The difficulty with this site is that it asks for several kinds of chemistry within a small area. The target is an ArsR family transcriptional regulator from Aeromicrobium, a member of a family of DNA-binding repressors. Acidic residues (Asp5, Asp13, Glu23, Asp66) lie among basic ones (Arg16, Arg60), with leucines, small alanines and a flexible Gly14-Gly15 loop between them. A binder has to match charges while still burying greasy surface.

The binder is an antibody Fv. In the starting model, the heavy chain covered the helix from Asp5 to Asp13 and the Arg60 to Ser64 stretch, while the light chain sat over Arg16 to Ala24. Residues are numbered sequentially along each chain.

Structures and outcomes alike were computed, the outcomes by scoring modelled interfaces, and nothing was measured. Whether any of these designs really binds is unknown.

Target sequence: MELDDAILHALADGGREPQLVAEAVGAPLDDVRARLSILEAAGAVVSVELPSQPPRQQYRLTASAD

Starting design, the first parent sequence: VH: QVQLKQSGAELVRPGASVKLSCKASGYTFTFNIANWLKKRPGQGLEWIARIYVNYGLAYYNENFKDKATLTAEKSSSNVYMQLSSLTSEDSAVYFCARRDKDDDDEEGSEYDVWGTGTTVTVSS VL: DIVMTQSQKFMSTSGGDRVSITCKTSQNVHNLLAWFQQKPGQSPKLLIYSASTRATGVSDRFTGSGSGTEFIFTISYAQSEDLADYFCHQSFKVLKTFGAGTKLELK

Modelled complex:
Amino acid sequence: MELDDAILHALADGGREPQLVAEAVGAPLDDVRARLSILEAAGAVVSVELPSQPPRQQYRLTASAD
Amino acid sequence: QVQLKQSGAELVRPGASVKLSCKASGYTFTFNIANWLKKRPGQGLEWIARIYVNYGLAYYNENFKDKATLTAEKSSSNVYMQLSSLTSEDSAVYFCARRDKDDDDEEGSEYDVWGTGTTVTVSS
Amino acid sequence: DIVMTQSQKFMSTSGGDRVSITCKTSQNVHNLLAWFQQKPGQSPKLLIYSASTRATGVSDRFTGSGSGTEFIFTISYAQSEDLADYFCHQSFKVLKTFGAGTKLELK
């Protein structure tokens, strides 16, 4: 399974911070961050800043398109 | 209210293939993701695979990658699972299930909409 | 694979008592643990998700607790309609796994 596909399936269960995505798919955090950036640029995921201290970034699947 | 209608019971011979269907009705799901699961008497439920209907992208449990193939038909709101090379171990009830909730900030939201199941019996 | 262990296969109730079912996971699943109910001939029904959140329309008699690798599902006072199979499910890993179930029986 390609890393991008695994990331998308991990996010199908709800939005996650990059560390938790990496843990869920069993891949290095740096690799996951790089793919998340590419998937976001392609419109497959979106990032949301969580209200925490310090602020944390969560990724989610983009809501389904028509 | 969202409903998942599954195809009817199947009685098949060893070595054959069968194609099960699951049709969604009601509101369009936000993520449009369907899951297939297997239940045998006396055993726990097993997750087989899921498919993102909009992309046709499927992810398989390794134990089922040579057994099951998921496809989707966007125009009819159907998801299919083909089971190949059937043996008695494939005799089971097969469920389709989907996530109904749109709220992504509720982590772990899962199969809250289920089909009624399709019984497959592989007779020797 | 994350192994989900429900140590009690059967539990009995005389009605009105408190029932607790445990689920242990072989790896940390954080709070991504759900509980399902299944009655004979029926589809599974989601009761609890995210370890402790009740699904819509689920009685407040059903509660869940725990995190990480140890989780507890509790029925505060068991009724005859609660006779069913109960199983845990983890959705943390992409490969989803289920416990083998605990059957609640009436004496």
């Amino acid at each position: 399974m390609e890393l991008d596909d695994a990331i998308l399936h991990a996010l199908a269960d709800g939005g996650r911070e990059p560390q938790l995505v990496a843990e869920a798919v069993g891949a290095p955090l740096d690799d996951v961050r790089a793919r998340l950036s590419i998937l976001e640029a392609a419109g497959a995921v979106v990032s949301v800043e969580l209200p925490s201290q310090p602020p944390r970034q969560q990724y989610r699947l983009t809501a389904s398109a028509d | 209210q969202v409903q998942l209608k599954q195809s009817g019971a199947e009685l098949v011979r060893p070595g054959a293939s069968v194609k099960l269907s699951c049709k969604a009705s009601g509101y369009t799901f936000t993520f449009n993701i369907a899951n297939w699961l297997k239940k045998r008497p006396g055993q726990g439920l097993e997750w087989i695979a899921r498919i993102y209907v909009n992309y046709g992208l499927a992810y398989y449990n390794e134990n089922f990658k040579d057994k099951a193939t998921l496809t989707a038909e966007k125009s009819s709101s159907n998801v299919y699972m083909q089971l190949s090379s059937l043996t008695s171990e494939d005799s089971a009830v097969y469920f389709c299930a989907r996530r109904d909730k749109d709220d992504d900030d509720e982590e772990g939201s899962e199969y809250d909409v289920w089909g009624t199941g399709t019984t497959v019996t592989v007779s020797s | 694979d994350i192994v989900m262990t429900q140590s009690q296969k059967f539990m009995s109730t005389s009605g009105g008592d408190r029932v607790s079912i445990t689920c242990k996971t072989s790896q940390n699943v954080h709070n991504l643990l759900a509980w399902f109910q299944q009655k004979p001939g029926q589809s599974p029904k989601l009761l609890i998700y995210s370890a402790s959140t009740r699904a819509t329309g689920v009685s407040d008699r059903f509660t869940g607790s725990g995190s990480g690798t140890e989780f507890i599902f509790t029925i505060s006072y068991a009724q005859s309609e609660d006779l069913a199979d109960y199983f845990c499910h983890q959705s943390f890993k992409v490969l989803k796994t289920f416990g083998a179930g605990t059957k609640l029986e009436l004496k």

## Round 1: heavy T30I and S109Y

Two heavy-chain changes, T30I and S109Y, were made together, and predicted affinity fell, so the parent sequence stayed. Thr30 had rested on the target's Ala63 and paired with Ser64 backbone to backbone; Ser109 only grazed Asp13. The model could not place either new side chain reliably, so the contacts do not explain the loss. Tyr is far bulkier than Ser, which may have been hard to fit beside Asp13.

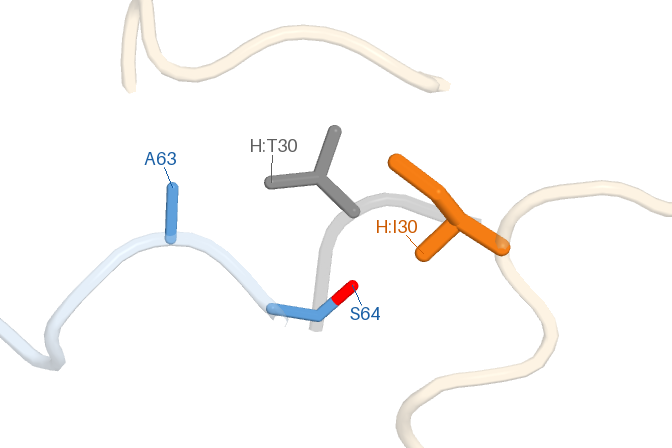
Heavy T30I laid onto the earlier design's pose, with the old side chain in gray, the new one in orange and the target's Ala63 and Ser64 in blue. Here and below, any dashes link polar atoms that lie close in one sampled model; a bond that most other predictions lack is treated as absent in the text.

## Round 2: heavy F31W and light V94A

This round paired heavy F31W with light V94A. The double variant was expected to be a weaker binder, and the parent sequence was kept. Heavy Phe31 had lain against the target's Leu61, and light Val94 against His9 and Ala10. Neither replacement had a dependable modelled position. Ala offers less surface than Val, so lost burial near His9 is one possible reason, though the pairing hides each change's share.

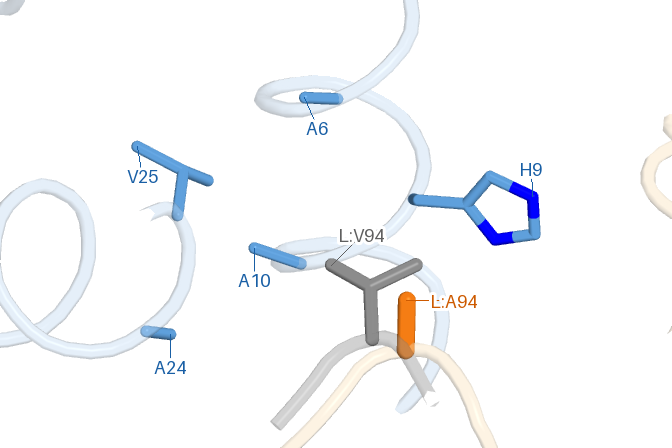
Light V94A, with the target's Ala6, His9, Ala10, Ala24 and Val25.

## Round 3: light L32Y

Light L32Y was tried alone. It was predicted to stabilize the complex and became the new parent sequence. Leu32 had hardly met the target's Arg16, whereas Tyr32 lay firmly against it, and light Phe92 now also reached Leu20. An aromatic ring can stack favorably with an arginine, which probably helped. With no second change, the gain belongs to L32Y.

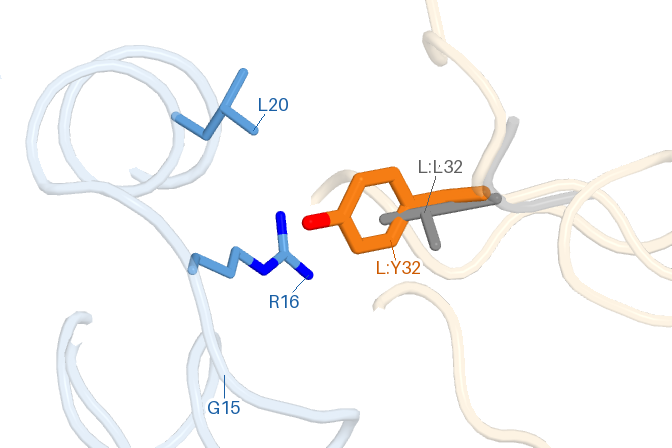
Light L32Y, with the target's Gly15, Arg16 and Leu20.

## Round 4: heavy D105S and light F92L

Heavy D105S came with light F92L, and predicted affinity rose; both changes were carried forward. The local contacts alone would not suggest this. Asp105 had brushed the target's Gln58 and Arg60, while Ser105 settled on nothing. Leu92 kept its backbone hydrogen bond to Arg16 but gave up Phe92's packing on Leu20, Glu23 and Ala24.

The gains lay elsewhere in the heavy chain: a backbone hydrogen bond from Leu57 to His9, packing of Tyr59 on Ala6, and a hydrogen bond from Arg99 to the backbone of Asp13. These may have outweighed the local losses, but which change brought them is unknown.

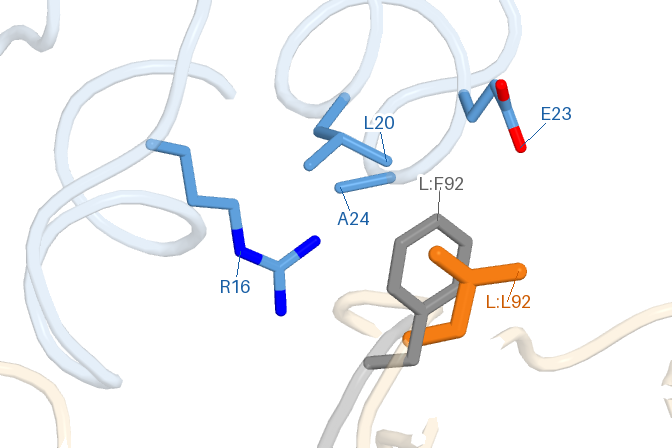
Light F92L, with the target's Arg16, Leu20, Glu23 and Ala24.

## Round 5: heavy R99T and light Y32N

With heavy R99T and light Y32N together, the complex was predicted to be strongly destabilized, and the parent sequence stood. Arg99 had packed on the target's Asp13 and hydrogen-bonded to its backbone; Tyr32 had covered Arg16 and Leu20. Neither new residue was placed with confidence. Thr carries no positive charge to set beside Asp13, and Asn has no ring to lay over Arg16, so both sites plausibly suffered.

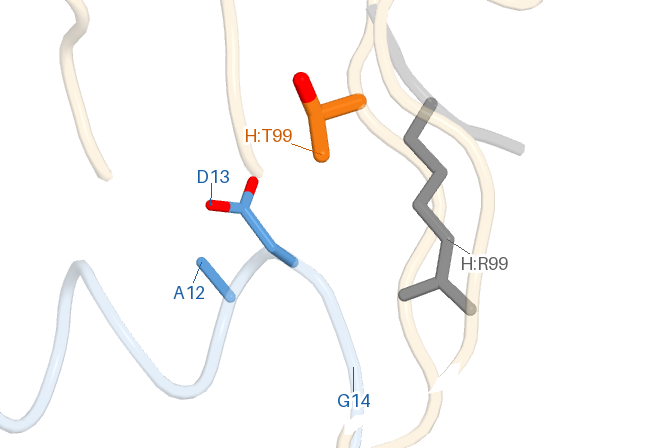
Heavy R99T laid onto the earlier design's pose, with the target's Ala12, Asp13 and Gly14.

## Round 6: heavy K101R and D103P

Heavy K101R and D103P left predicted affinity essentially unchanged, and the parent sequence was retained. Lys101 had only skimmed the target's Leu11 and Ala12, and Arg101 found no lasting partner. Asp103 had touched nothing steadily, while Pro103 just reached Gly14 and Gly15. Residues with so little contact probably had little to lose.

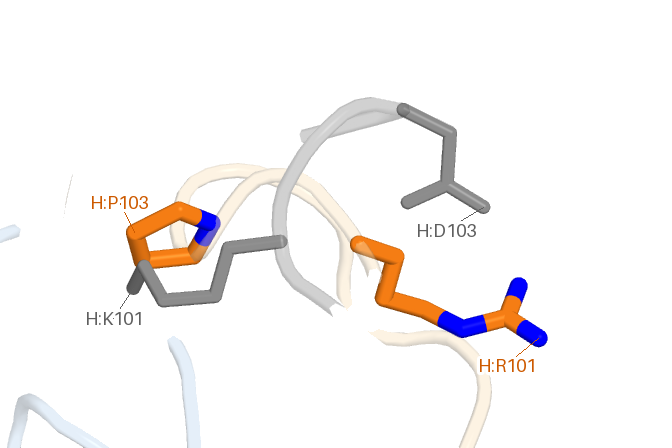
Heavy D103P and K101R, with the old binder laid onto the new pose.

## Round 7: heavy R99D and light Y32R

Heavy R99D and light Y32R were introduced together. The result was expected to be a far weaker binder, so nothing was carried forward. The same two parent residues were at stake: Arg99 on the target's Asp13, and Tyr32 across Arg16 and Leu20. Again the new side chains had no reliable pose. The likely trouble is charge, since Asp99 would put an acid near an acid and Arg32 a base near a base.

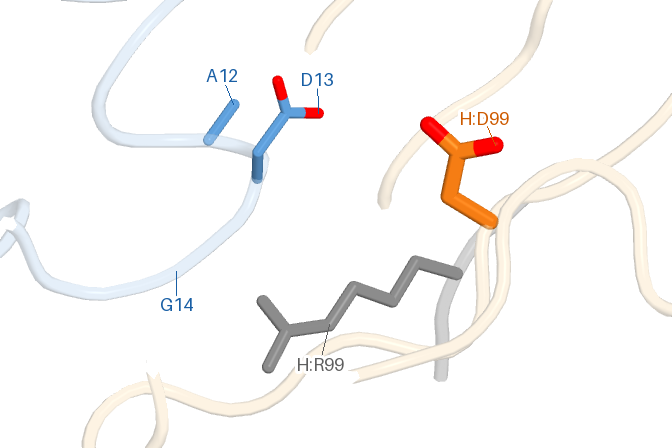
Heavy R99D, with the target's Ala12, Asp13 and Gly14.

## Round 8: heavy D104T and light L92Y

Heavy D104T and light L92Y made up this round, and predicted affinity fell sharply; the parent sequence remained. Some new contacts looked attractive. Thr104 paired with Gly15 backbone to backbone, Tyr92 gained a hydrogen bond and packing on the target's Glu23 while keeping the backbone bond to Arg16, and heavy Ser105 packed on Arg60.

Against that, heavy Arg99 lost its hydrogen bond to the backbone of Asp13, and light His30 lost both its hydrogen bond to Glu23 and its packing there. Tyr92 may have taken His30's place on Glu23, a poor exchange overall.

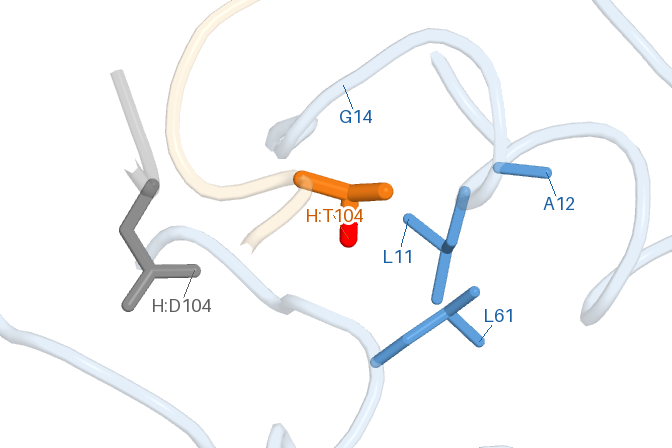
Heavy D104T, with the old binder laid onto the new pose and the target's Leu11, Ala12, Gly14 and Leu61.

## Round 9: light Y32W and S91F

Two neighboring light-chain changes, Y32W and S91F, were predicted to destabilize the complex severely, and the parent sequence was kept. Trp32 held on to the target's Arg16 and added Asp13 and Gly14, but let go of Leu20. Phe91 kept Ser91's backbone hydrogen bond to Arg16 and also packed on Asp13.

In the heavy chain, Leu57 lost its backbone hydrogen bond to His9, and Arg99 its bond to the backbone of Asp13. Two larger aromatics side by side may have shifted the chains; the contacts cannot say which mattered more.

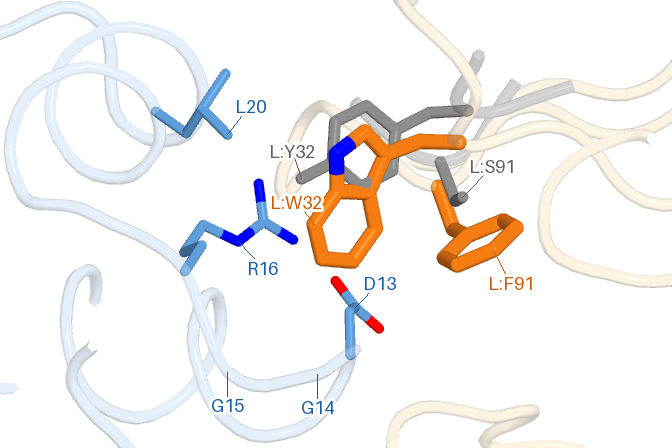
Light Y32W and S91F, with the target's Asp13, Gly14, Gly15, Arg16 and Leu20.

## Round 10: light H30N and L92V

Light H30N and L92V together gave a much weaker predicted binder, and the parent sequence stood. Asn30 preserved the hydrogen bond to the target's Glu23 but not His30's packing on it. Val92 kept the backbone hydrogen bond to Arg16 and even packed on Glu23. The smaller Asn side chain covers less of Glu23, which may have contributed, yet the visible losses seem too small for so large a drop.

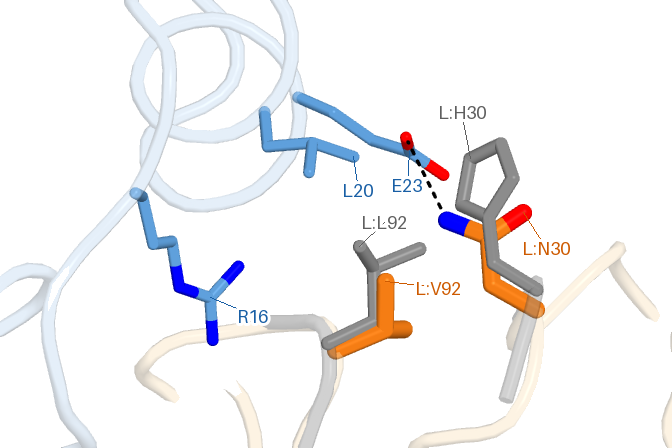
Light L92V and H30N, with the target's Arg16, Leu20 and Glu23.

## Round 11: heavy I33T and light Y32F

Heavy I33T and light Y32F produced no appreciable change in predicted affinity, so the parent sequence was not replaced. Ile33 had packed on the target's Ala12, which Thr33 merely grazed. Phe32 covered Arg16 and Leu20 just as Tyr32 had, and heavy Arg50 gained a hydrogen bond to His9. The ring at light position 32 therefore appears to matter more than its hydroxyl.

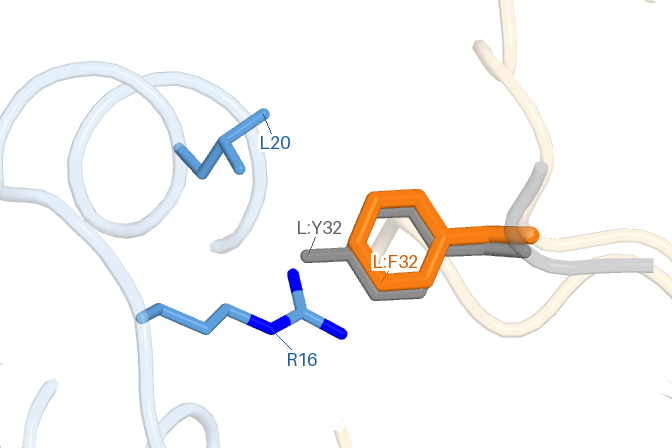
Light Y32F, with the target's Arg16 and Leu20.

## Round 12: heavy E106T and light H30M

Heavy E106T was combined with light H30M, and the pair was expected to bind far more weakly; the parent sequence remained. Glu106 had only skimmed the target's Gly15 and Gln58, and Thr106 met nothing steadily. Met30 turned to Leu20 and lost both the hydrogen bond to Glu23 and the packing on it. A nonpolar side chain is a poor partner for an acid, a likely part of the cost. A new salt bridge from heavy Lys74 to Asp66 did not make up for it.

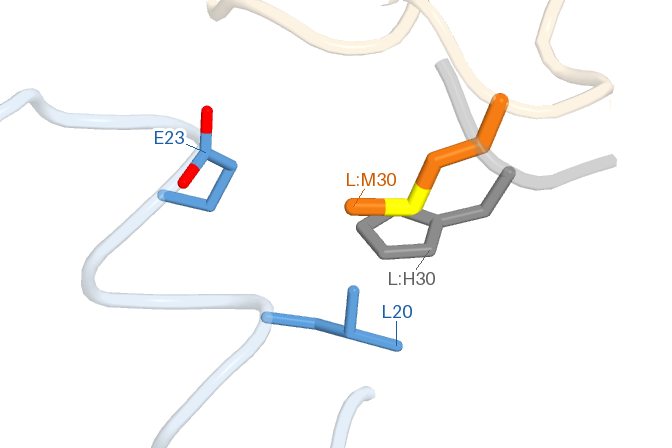
Light H30M, with the target's Leu20 and Glu23.

## Round 13: heavy Y59T and light K93V

Heavy Y59T and light K93V were predicted to destabilize the complex markedly, and neither was carried forward. Thr59 stayed on the target's His9, even gaining a hydrogen bond, but no longer reached Ala6. Lys93 had hydrogen-bonded to the backbone of Glu23 and packed on Ala24; Val93 barely met either.

Other residues picked up contacts: heavy Arg50 on Ala12, heavy Tyr55 on Ala44 and light Leu92 on Glu23. Valine's side chain cannot hydrogen-bond, so the lost Lys93 anchor is a plausible contributor.

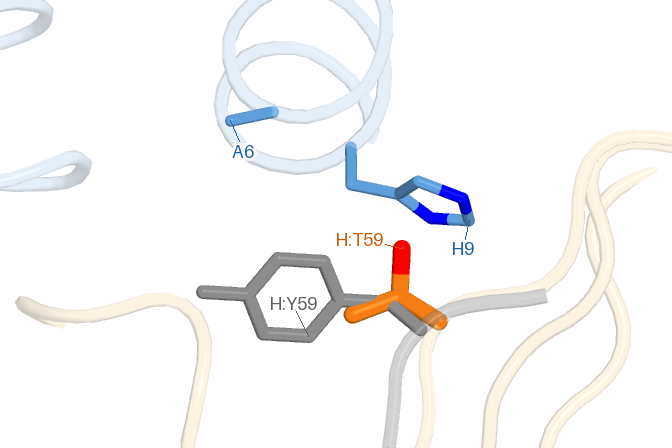
Heavy Y59T, with the target's Ala6 and His9.

## Round 14: light H30W and L92Q

Light H30W and L92Q again brought a large fall in predicted affinity, leaving the parent sequence in place. Trp30 kept a hydrogen bond to the target's Glu23 but packed on Leu20 instead of Glu23. Gln92 retained the backbone hydrogen bond to Arg16. Gln is more polar than Leu and may suit this spot less well, but the contacts do not account for the size of the drop.

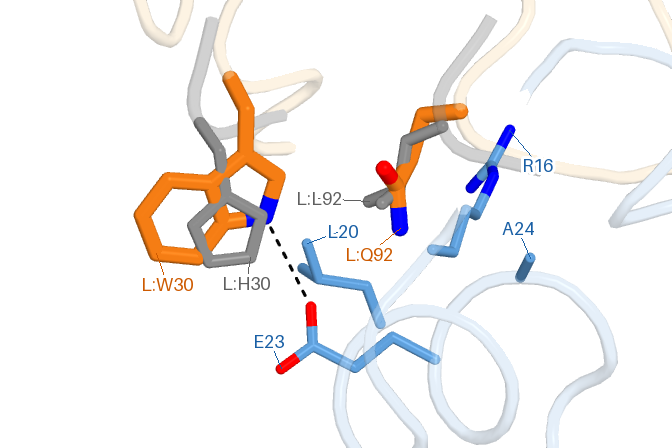
Light L92Q and H30W, with the target's Arg16, Leu20, Glu23 and Ala24.

## Round 15: heavy Y52L and A58P

Heavy Y52L and A58P were made together, and the variant was expected to be a stronger binder, so both changes entered the parent sequence. Tyr52 had packed on the target's Leu61; Leu52 instead sat against Leu8, His9 and Ala12. Pro58 grazed His9, much as Ala58 had. Heavy Arg50 gained a hydrogen bond to His9, and heavy Tyr55 now packed on Leu8. A compact greasy side chain probably suits this helix face, though Pro58's share is unresolved.

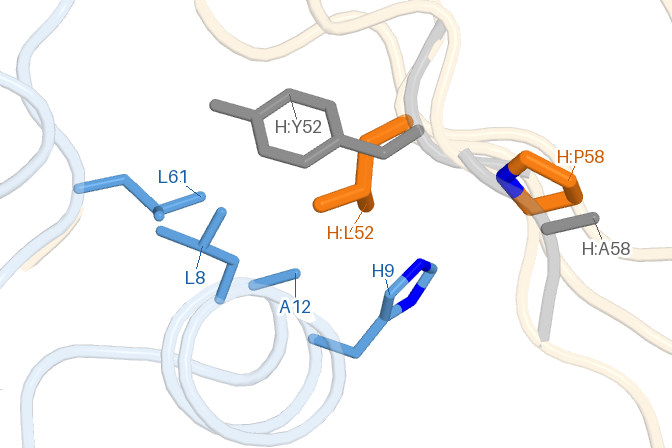
Heavy Y52L and A58P, with the target's Leu8, His9, Ala12 and Leu61.

## The best design

The round 15 sequence was the overall best, with predicted affinity far above the starting design. It carries light L32Y and F92L, and heavy D105S, Y52L and A58P.

Final design: VH: QVQLKQSGAELVRPGASVKLSCKASGYTFTFNIANWLKKRPGQGLEWIARILVNYGLPYYNENFKDKATLTAEKSSSNVYMQLSSLTSEDSAVYFCARRDKDDDSEEGSEYDVWGTGTTVTVSS VL: DIVMTQSQKFMSTSGGDRVSITCKTSQNVHNYLAWFQQKPGQSPKLLIYSASTRATGVSDRFTGSGSGTEFIFTISYAQSEDLADYFCHQSLKVLKTFGAGTKLELK

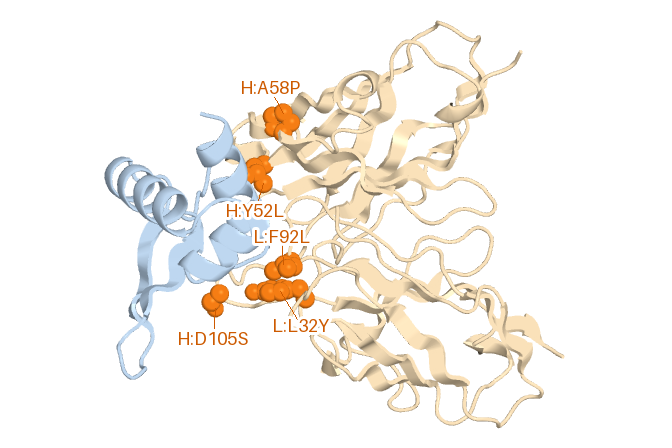
The whole final complex, target in pale blue and binder in pale orange, with the side chains that differ from the start shown as orange spheres.

## What this target wants from a binder

The predictions favor a positive charge facing the target's Asp13. Heavy Arg50 and light Lys96 form salt bridges with it, and heavy Arg99 holds its backbone. Both replacements of Arg99 did very badly, though each came with a change at light position 32.

That light position favors a Tyr or Phe ring over Arg16 and Leu20. Tyr's benefit was shown alone; Asn, Arg and Trp all failed, but in company.

Light His30 is best left alone: Asn, Met and Trp each lost its packing on Glu23, always alongside another change. Light Lys93 appears useful for holding the Glu23 backbone. At light 92, Leu fared best, while Tyr, Val and Gln came only in losing pairs.

On the heavy chain, the predictions favor a compact hydrophobic residue at position 52, against Leu8, His9 and Ala12, and Tyr at 59. Positions 101 and 103 look tolerant. What to avoid is an acid near Asp13, a base near Arg16, and the loss of polar anchors for the sake of extra bulk.